Nanobody variants against a bacterial translation initiation factor

The target was a translation initiation factor from Gammaproteobacteria, possibly a single domain of the full protein. The modelled binding site combined a long loop region near the N-terminus with a helical face and the short loops beside it.

Target sequence: MPKETRLVYSTESGRFRSDSASSHPVNPDDSVCRVRRETKGRGGKEATVVWDVPGGEAELKSLGKAIKQRLGTGGSVKDGQIVIQGDHVEPILSFLKDKGFQAKKAGG

The binder was a nanobody (VHH), with this starting sequence: QLQLVESGGGLVQAGGSLRLSCTASGSIFLMGWFRQGPGKEREFVAVIEWITGGTYYVDSVKGRFTISRDNAKNTLYLQMNSLKSEDTAVYYCAARYFSPSQKTYWGKGTRVTVSS

Structure prediction before any mutation:
Amino acid sequence: MPKETRLVYSTESGRFRSDSASSHPVNPDDSVCRVRRETKGRGGKEATVVWDVPGGEAELKSLGKAIKQRLGTGGSVKDGQIVIQGDHVEPILSFLKDKGFQAKKAGG
Amino acid sequence: QLQLVESGGGLVQAGGSLRLSCTASGSIFLMGWFRQGPGKEREFVAVIEWITGGTYYVDSVKGRFTISRDNAKNTLYLQMNSLKSEDTAVYYCAARYFSPSQKTYWGKGTRVTVSS
């Protein structure tokens, strides 16, 4: 049986890591990412917020980076949410679905 | 829902080529290949960051092996060229999904034997 602890490589965007051998099924979640345009608390400037993304900070930062690069805009990962500058609800929904996520527009 | 399943292994003469594949499902964060030779510990071979497309290789395979993906089929590939006897191993597909668990999921392995 292969040893899975400390399976480590170094990258700028993440690393493989296992605390134990996994025997669980491949589909670990059925989460639906939610995407919403938001202006509150932002001085009237629009943002697009993505939340309910399953995973930790590394996963969210990787996804956020890809979205920012795709759209050519700024953004951040904060409190388990990806916040993208501007109103990009539909392009982000399409991007997420292309990458295998379930995603819905929220607040509608 | 589906387990990781590798294919494409086999017996090949040194200098030859093989292409491994591994099909996954779900929201993939990372996928990669590891291998375990006889009497050795499992070692890293290559990885692709699924969303960004970034790739990384162990030095011993650079220039000979190419990792790639097909997003439409959720399939990972490893093209292995200029194979050497030291490449003989069971090759394992590995995946990390966008998941709270942050666990690495392993396939059952596919055997590659490189003969002199």

Nothing was measured in a laboratory: every structure was computed, and every outcome was judged from the predicted interface. Residues are numbered sequentially along each chain, not by an antibody scheme. Each design was made from the best one so far, called the baseline, and compared with it. All swaps were in the binder.

1. The first design combined E to D at position 49 with R to V at position 96, and predicted affinity fell. In the starting binder, E49 had hydrogen-bonded to target S13, while R96 had hydrogen-bonded to the backbone of target R15 and lain against target F16. The variant could not be placed reliably on the target, so its contacts were unknown. Aspartate has less reach than glutamate, and valine has neither the length nor the donor groups of arginine, so either swap could have been responsible. The starting design remained the baseline.

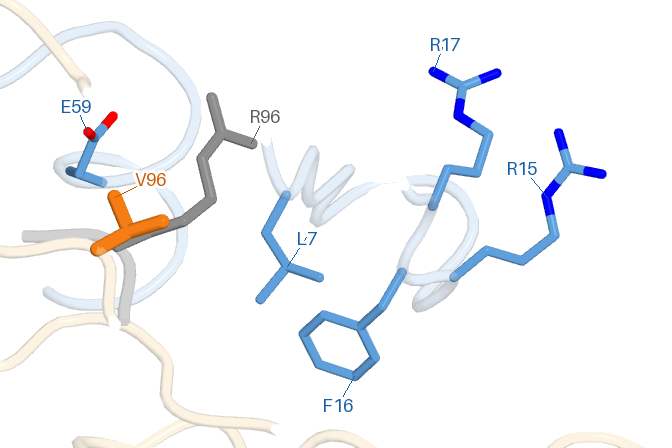
R to V at position 96 near target R15, F16 and R17, with the old side chain in gray, the new one in orange and target residues in blue. Dashes in these pictures mark polar contacts in a single prediction; the description keeps to bonds found in a majority of the models.

2. With T to I at position 52 and Y to L at position 56, the design came out ahead in the prediction. Binder T52 had only grazed target S62, whereas I52 rested against K65 and A66 on a target helix. Binder L56 kept the contact that tyrosine had made with target Y9. Elsewhere, binder R69 no longer sat close to the similarly charged target K99. Isoleucine suits a surface formed by an alanine and the hydrocarbon part of a lysine, so better packing was a plausible cause, although neither swap was tested alone. Both were carried forward.

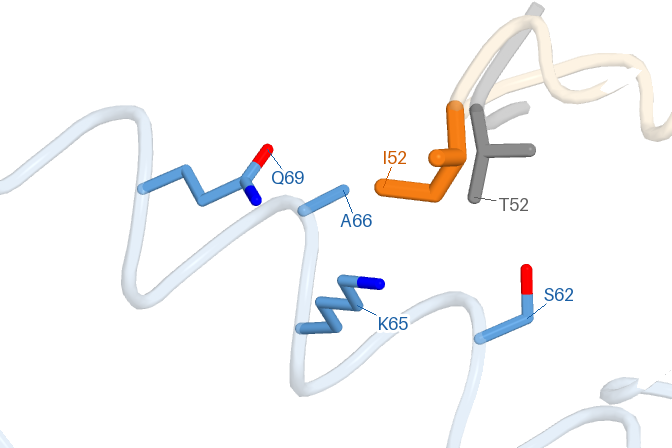
T to I at position 52, beside target S62, K65, A66 and Q69.

3. Predicted affinity rose with P to W at position 100, in the binder's long third loop, CDR3. Proline had touched only target D29. Tryptophan spread across target D29, D52, V53, P54 and G55, hydrogen-bonded to target S31 and made a backbone hydrogen bond to target D29. Binder S99 also gained a hydrogen bond to target D29, while binder Q1 lost contact with target P25. The broad indole ring, which carries a donor of its own, probably suited this partly polar surface between target loops. This design became the baseline.

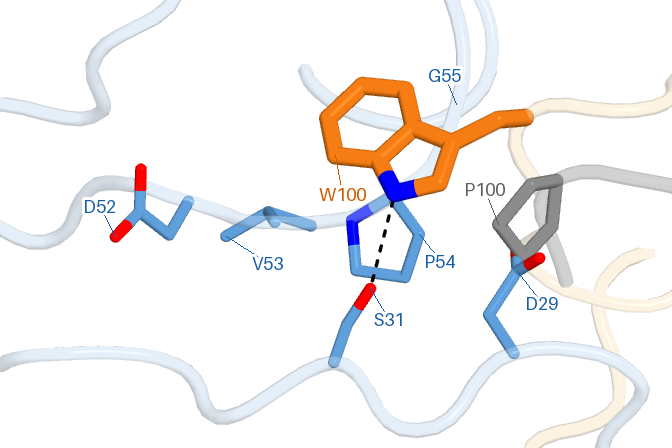
P to W at position 100, among target D29, S31, D52, V53, P54 and G55.

4. The swap W to I at position 100 came out far behind in the prediction. Isoleucine only brushed target P54 and G55, giving up the wide packing and the hydrogen bonds seen with tryptophan. The binder shifted, its S99 lost the bond to target D29, and its E49 left target Y9. Hydrophobic character alone was apparently not enough at a position where a large, flat ring had done better than either compact side chain. W100 was kept.

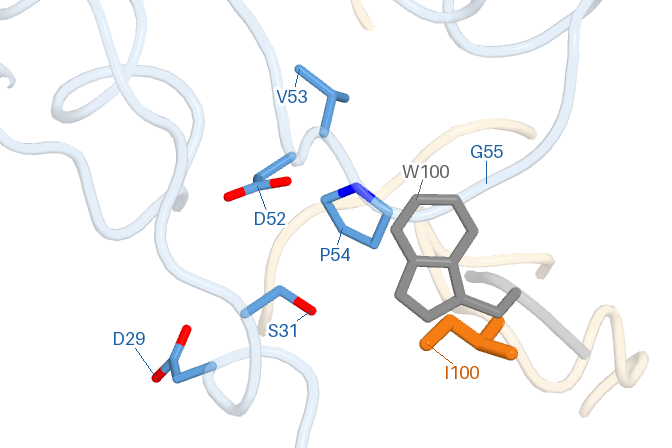
W to I at position 100, with target D29, S31, P54 and G55 nearby.

5. After Y to R at position 105, predicted affinity was essentially unchanged. Tyrosine had leaned on target H24, and arginine found no lasting partner. The pose moved, binder L2 came away from target V26, and target D29 lost its hydrogen bonds to binder S99 and the W100 backbone. That these losses cost nothing evident suggested that they were not individually essential, or that the new pose made up for them. The baseline stayed as it was.

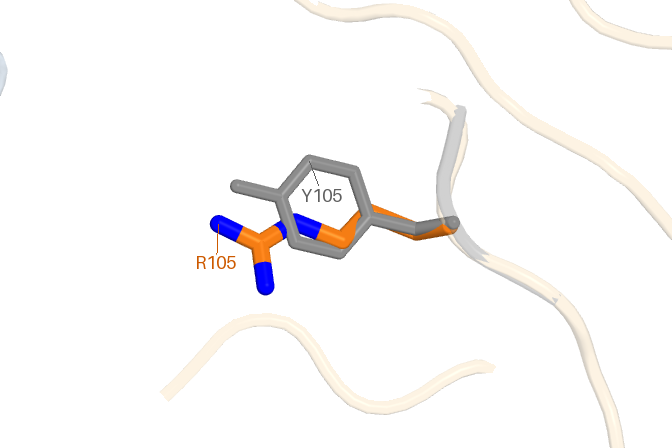
Y to R at position 105, with the old binder laid onto the new pose and no target residue near enough to draw.

6. Pairing S to N at position 27 with E to R at position 49 made predicted affinity fall sharply. In the baseline, binder S27 had touched target F101, and binder E49 had contacted target Y9 and S62, with a hydrogen bond to the serine. No dependable pose emerged for the variant. Arginine reversed the charge near target K61, and asparagine added bulk beside target F101, so repulsion and crowding were both possible, but their effects could not be separated. Neither swap was kept.

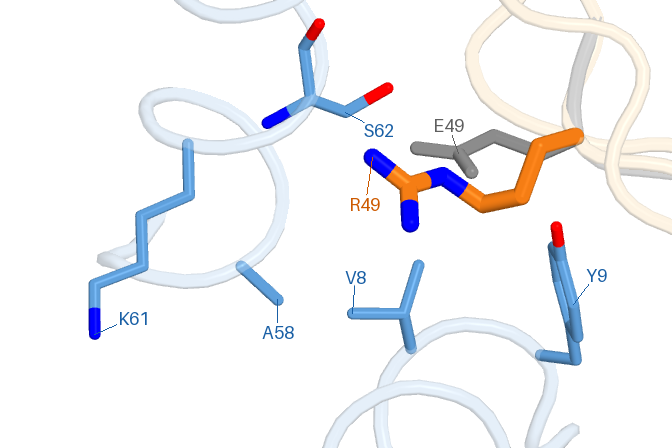
E to R at position 49, overlaid on the baseline pose near target V8, Y9, K61 and S62.

7. The design with F to I at position 98 finished far behind the baseline in the prediction. Phenylalanine had sat against target E59, L63 and F101. Isoleucine kept target F101 and touched target P54, but no longer reached the two helix residues. As the pose shifted, binder L30 and V47 met target F16, while binder L2, S27 and E49 lost their respective contacts with target V26, F101 and Y9. The aromatic ring seemed to span this largely hydrophobic patch in a way that a shorter, branched side chain could not. F98 stayed.

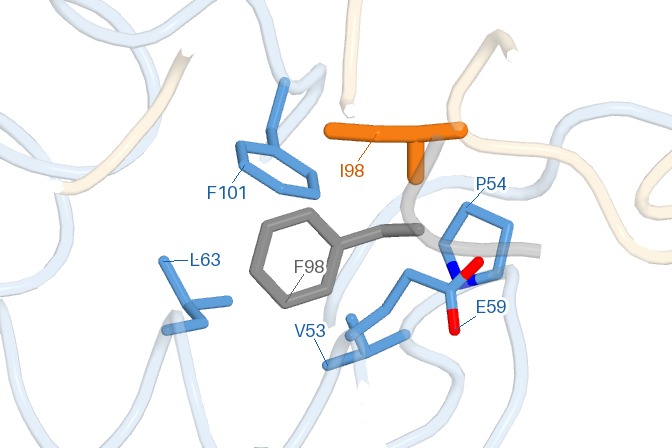
F to I at position 98, surrounded by target V53, P54, E59, L63 and F101.

8. Two CDR3 swaps, S to G at position 99 and Q to G at position 102, brought a large fall in predicted affinity. Binder S99 had touched target P28 and hydrogen-bonded to target D29, and binder Q102 had hydrogen-bonded to target E59. The variant's placement was too uncertain to interpret. Glycine removed both side chains and may also have loosened the loop that presented binder F98 and W100. This design alone could not show which swap mattered more, and it was set aside.

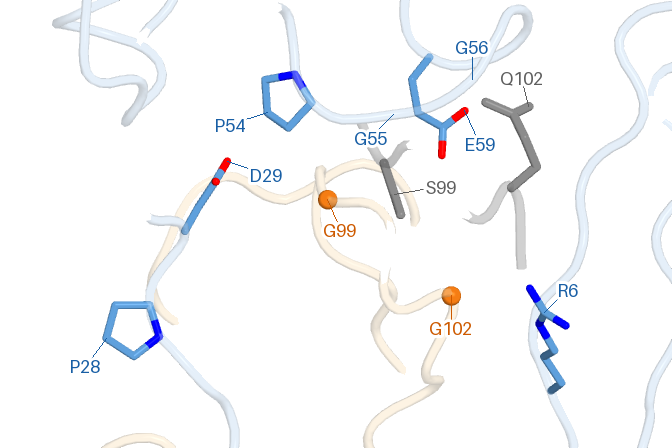
S to G at position 99 and Q to G at position 102, near target P28, D29, P54 and E59.

9. Predicted affinity fell steeply with G to Q at position 26, in the binder's first loop. Glycine had made only glancing contact with target N27, K99 and G100, and the variant had no trustworthy pose. Such light contacts did not explain so large an effect. There may have been little room for a side chain, or the loop may have needed a backbone shape that glycine adopts most easily. The baseline kept G26.

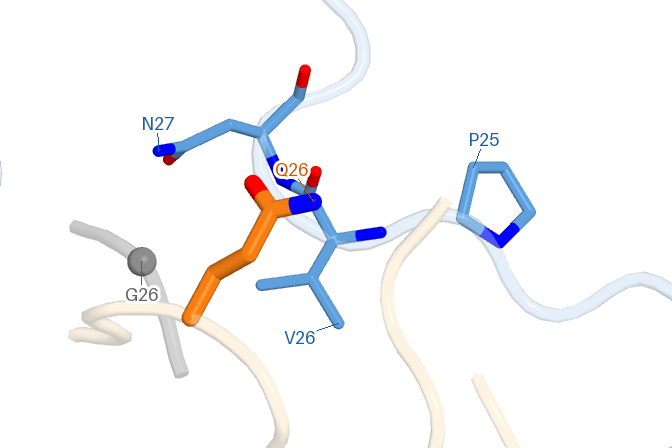
G to Q at position 26, laid onto the baseline pose beside target P25, V26 and N27.

10. Swapping Y to H at position 97 left the design far behind in the prediction. Tyrosine had lain against V26 and P28 in the target's long loop, whereas the histidine variant could not be positioned with confidence. Valine and proline offer a nonpolar surface that suits a broad aromatic ring, and the smaller, more polar histidine probably covered it less well. The swap was dropped.

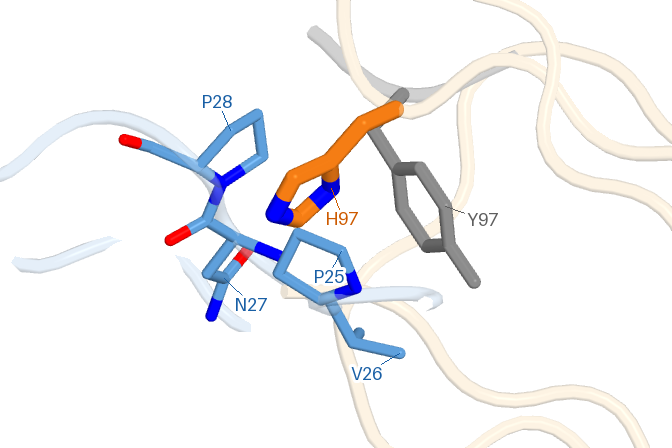
Y to H at position 97, superimposed on the baseline pose with target P25, V26, N27 and P28.

11. For G to A at position 26, the fall in predicted affinity was large. Binder G26 had merely skimmed target N27, K99 and G100, and the alanine variant gave no reliable arrangement to compare with it. Since even a methyl group was poorly tolerated, the length and polarity of glutamine were unlikely to be the whole explanation for design 9. A need for glycine itself, for backbone shape or very tight clearance, fitted both results. G26 was again retained.

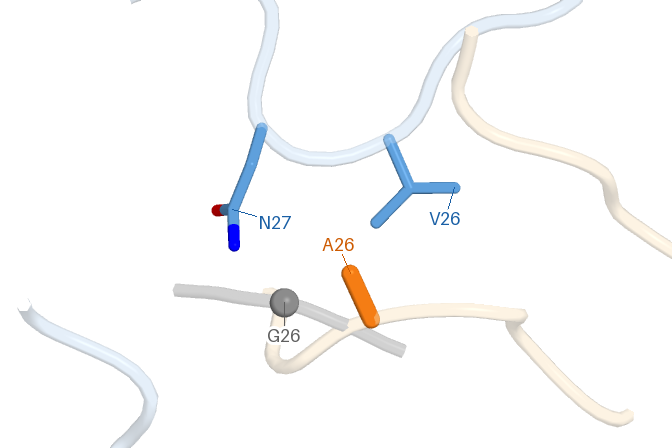
G to A at position 26, placed on the baseline pose next to target V26 and N27.

12. The design carrying G to F at position 54, in the binder's second loop, came out behind in the prediction. Glycine had made a backbone hydrogen bond to target Y9, and phenylalanine made no persistent contact at all. In the shifted pose, binder E49 also left target Y9, while binder L30 and V47 reached target F16 and binder T104 hydrogen-bonded to the backbone of target R17. These additions apparently did not repay the disturbance around target Y9, and the baseline was unchanged.

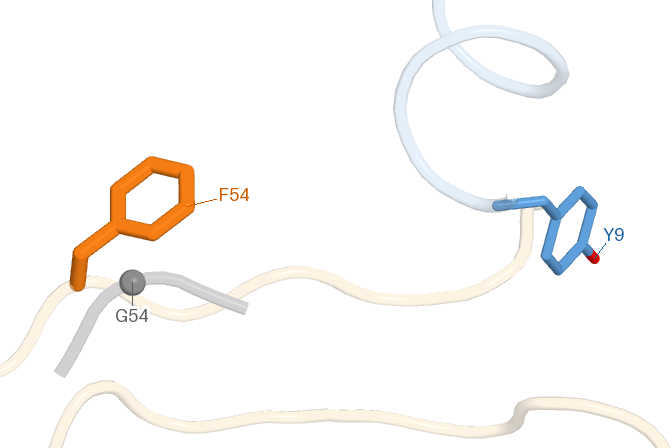
G to F at position 54, shown with target Y9.

13. Made on its own, S to G at position 99 sent predicted affinity far down. Serine had contacted target P28 and hydrogen-bonded to target D29, and without it the complex was not confidently modelled. This swap was therefore enough to cause a loss like that of design 8, which left the importance of binder Q102 open. Because design 5 had lost the same hydrogen bond with little effect, lost packing or added loop flexibility seemed the likelier cause. S99 remained in place.

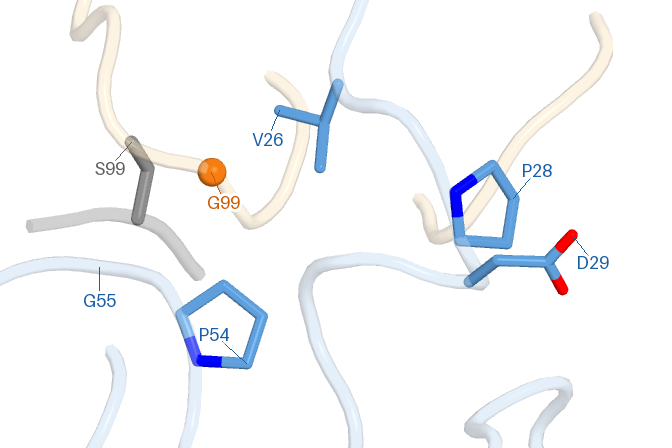
S to G at position 99, near target V26, P28, D29, P54 and G55.

14. Together, L to I at position 56 and F to L at position 98 came out far behind in the prediction. Binder L56 had rested on target Y9, and binder F98 on target E59, L63 and F101, but the variant's contacts could not be established. The result agreed with design 7, where an aliphatic side chain had also replaced the ring at position 98. However, moving the branch point at position 56 could have contributed too. Both swaps were discarded.

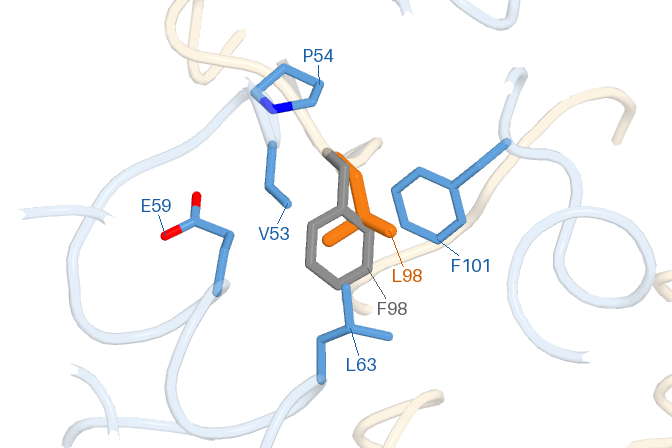
F to L at position 98, overlaid on the baseline pose among target P54, E59, L63 and F101.

15. A design with I to F at position 51 and Q to Y at position 102 came out about level in the prediction. Binder F51 kept the contacts of isoleucine with target A66 and K99 and added target L63. Binder Y102 lacked the hydrogen bond that glutamine had made to target E59, and only brushed that residue and target G56. Binder E49 also lost contact with target Y9. A gain at one position may have offset a loss at the other, or both swaps may have been nearly neutral. Neither was carried forward.

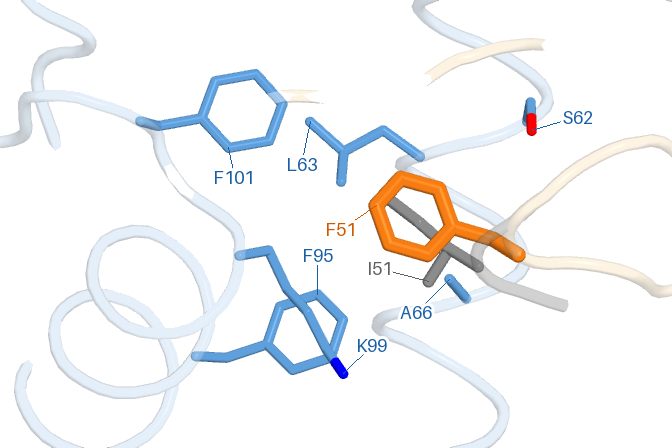
I to F at position 51, facing target L63, A66, F95, K99 and F101.

16. With I to L at position 51, predicted affinity rose. Leucine held on to target A66 and K99 and also reached target L63, although binder E49 again came away from target Y9. Leucine is the same size as isoleucine but branches farther from the backbone, which probably gave a better fit against the target's helices. Phenylalanine had touched the same residues in design 15, but the accompanying swap there prevented a direct comparison. The L51 design became the baseline.

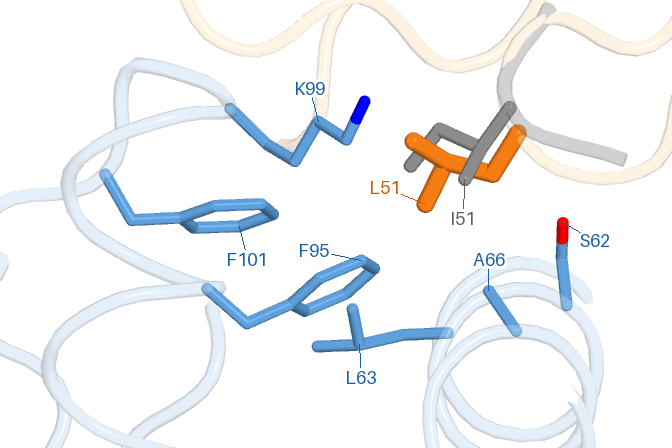
I to L at position 51, alongside target L63, A66, F95, K99 and F101.

17. The swap F to L at position 29 produced a steep fall in predicted affinity. Phenylalanine had covered A58, E59 and S62 along a target helix, whereas leucine touched only target E59. Binder E49 also lost its hydrogen bond to target S62. A flat ring can lie across neighboring turns of a helix where the side chains are small, and leucine seemed unable to cover the same area. F29 was retained.

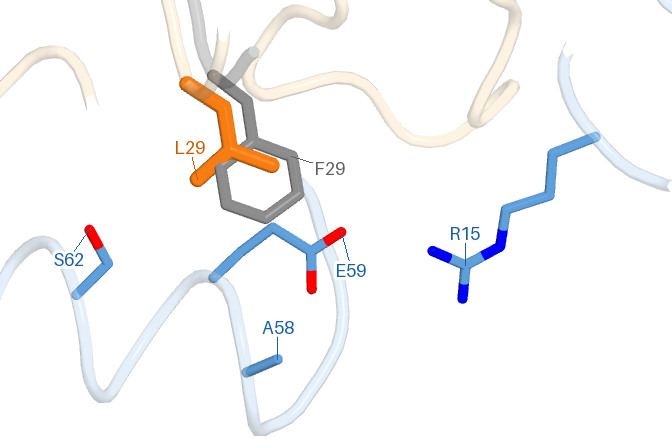
F to L at position 29, with target R15, A58, E59 and S62.

18. In the prediction, F to N at position 29 came out far behind the baseline. No credible pose showed what replaced the ring's contacts with target A58, E59 and S62. Asparagine is smaller than phenylalanine and polar, but nonpolar leucine had also fared badly. The two results together pointed to ring size and shape as the likely requirement, and the baseline stood.

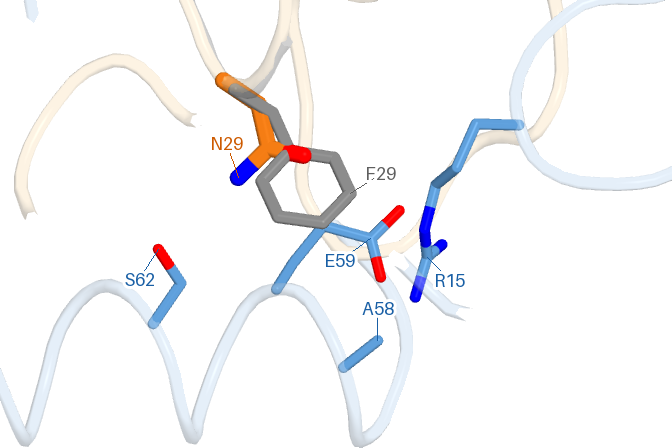
F to N at position 29, laid onto the baseline pose near target R15, A58, E59 and S62.

19. Combining T to Y at position 55 with R to S at position 96 made predicted affinity fall a long way. Binder T55 had had no regular partner on the target, while binder R96 had lain against target F16. The variant's position on the target was unresolved. Serine is probably too short to replace arginine's packing, and design 1 had also lost ground when that residue was shortened. Both designs included another swap, however, so the role of R96 remained an inference. Neither swap was adopted.

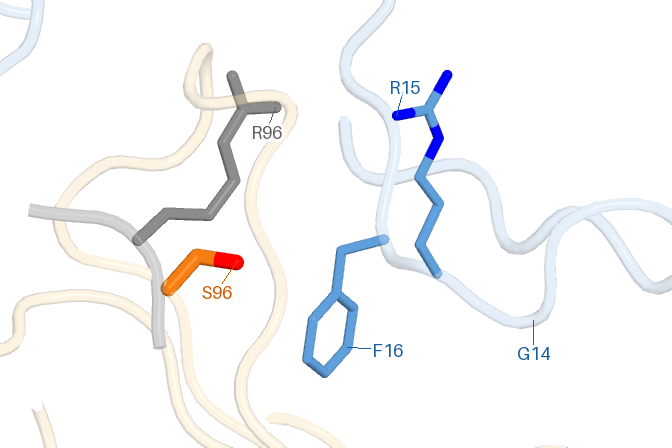
R to S at position 96, beside target G14, R15 and F16.

The best design overall was design 16, which came out far ahead of the start in the prediction and had a confidently modelled interface. It carried I to L at position 51, T to I at position 52, Y to L at position 56 and P to W at position 100.

Final sequence: QLQLVESGGGLVQAGGSLRLSCTASGSIFLMGWFRQGPGKEREFVAVIEWLIGGTLYVDSVKGRFTISRDNAKNTLYLQMNSLKSEDTAVYYCAARYFSWSQKTYWGKGTRVTVSS

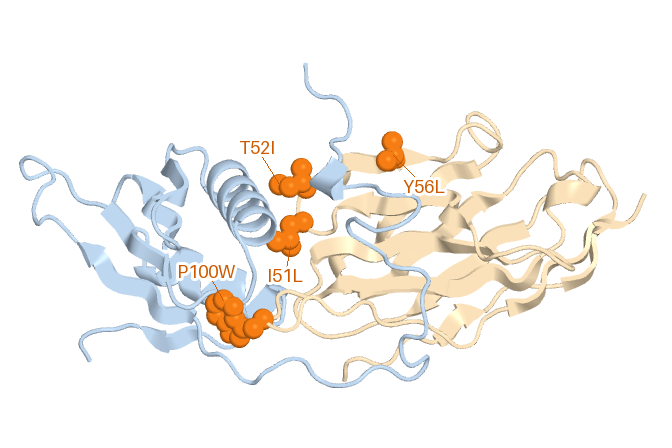
The whole final complex, with the target in pale blue, the binder in pale orange and the side chains that differ from the start as orange spheres.

Against this target, the predictions favored large aromatic side chains at the main contact positions. Binder F29 lay across target A58, E59 and S62, binder F98 met target E59, L63 and F101, and binder W100 covered target D29 and V53 to G55 while hydrogen-bonding to target S31. Aliphatic side chains suited the binder's second loop, with L51 and I52 on the helical face around target A66 and L56 on target Y9, though I52 and L56 were supported only as a pair. Binder F34, A94, R96 and T104 gathered around target F16, and binder E49 and Q102 supplied hydrogen bonds to target S62 and E59, respectively.

The predictions also favored keeping binder G26, G54, Y97 and S99, some perhaps as much for loop shape as for contact, while position 105 tolerated arginine. They argued against smaller side chains at positions 29, 97, 98 and 100, added bulk at positions 26 and 54, and glycine at position 99. With less certainty, because the evidence came from paired swaps, they also argued against shortening binder E49 or R96, or reversing the charge at position 49.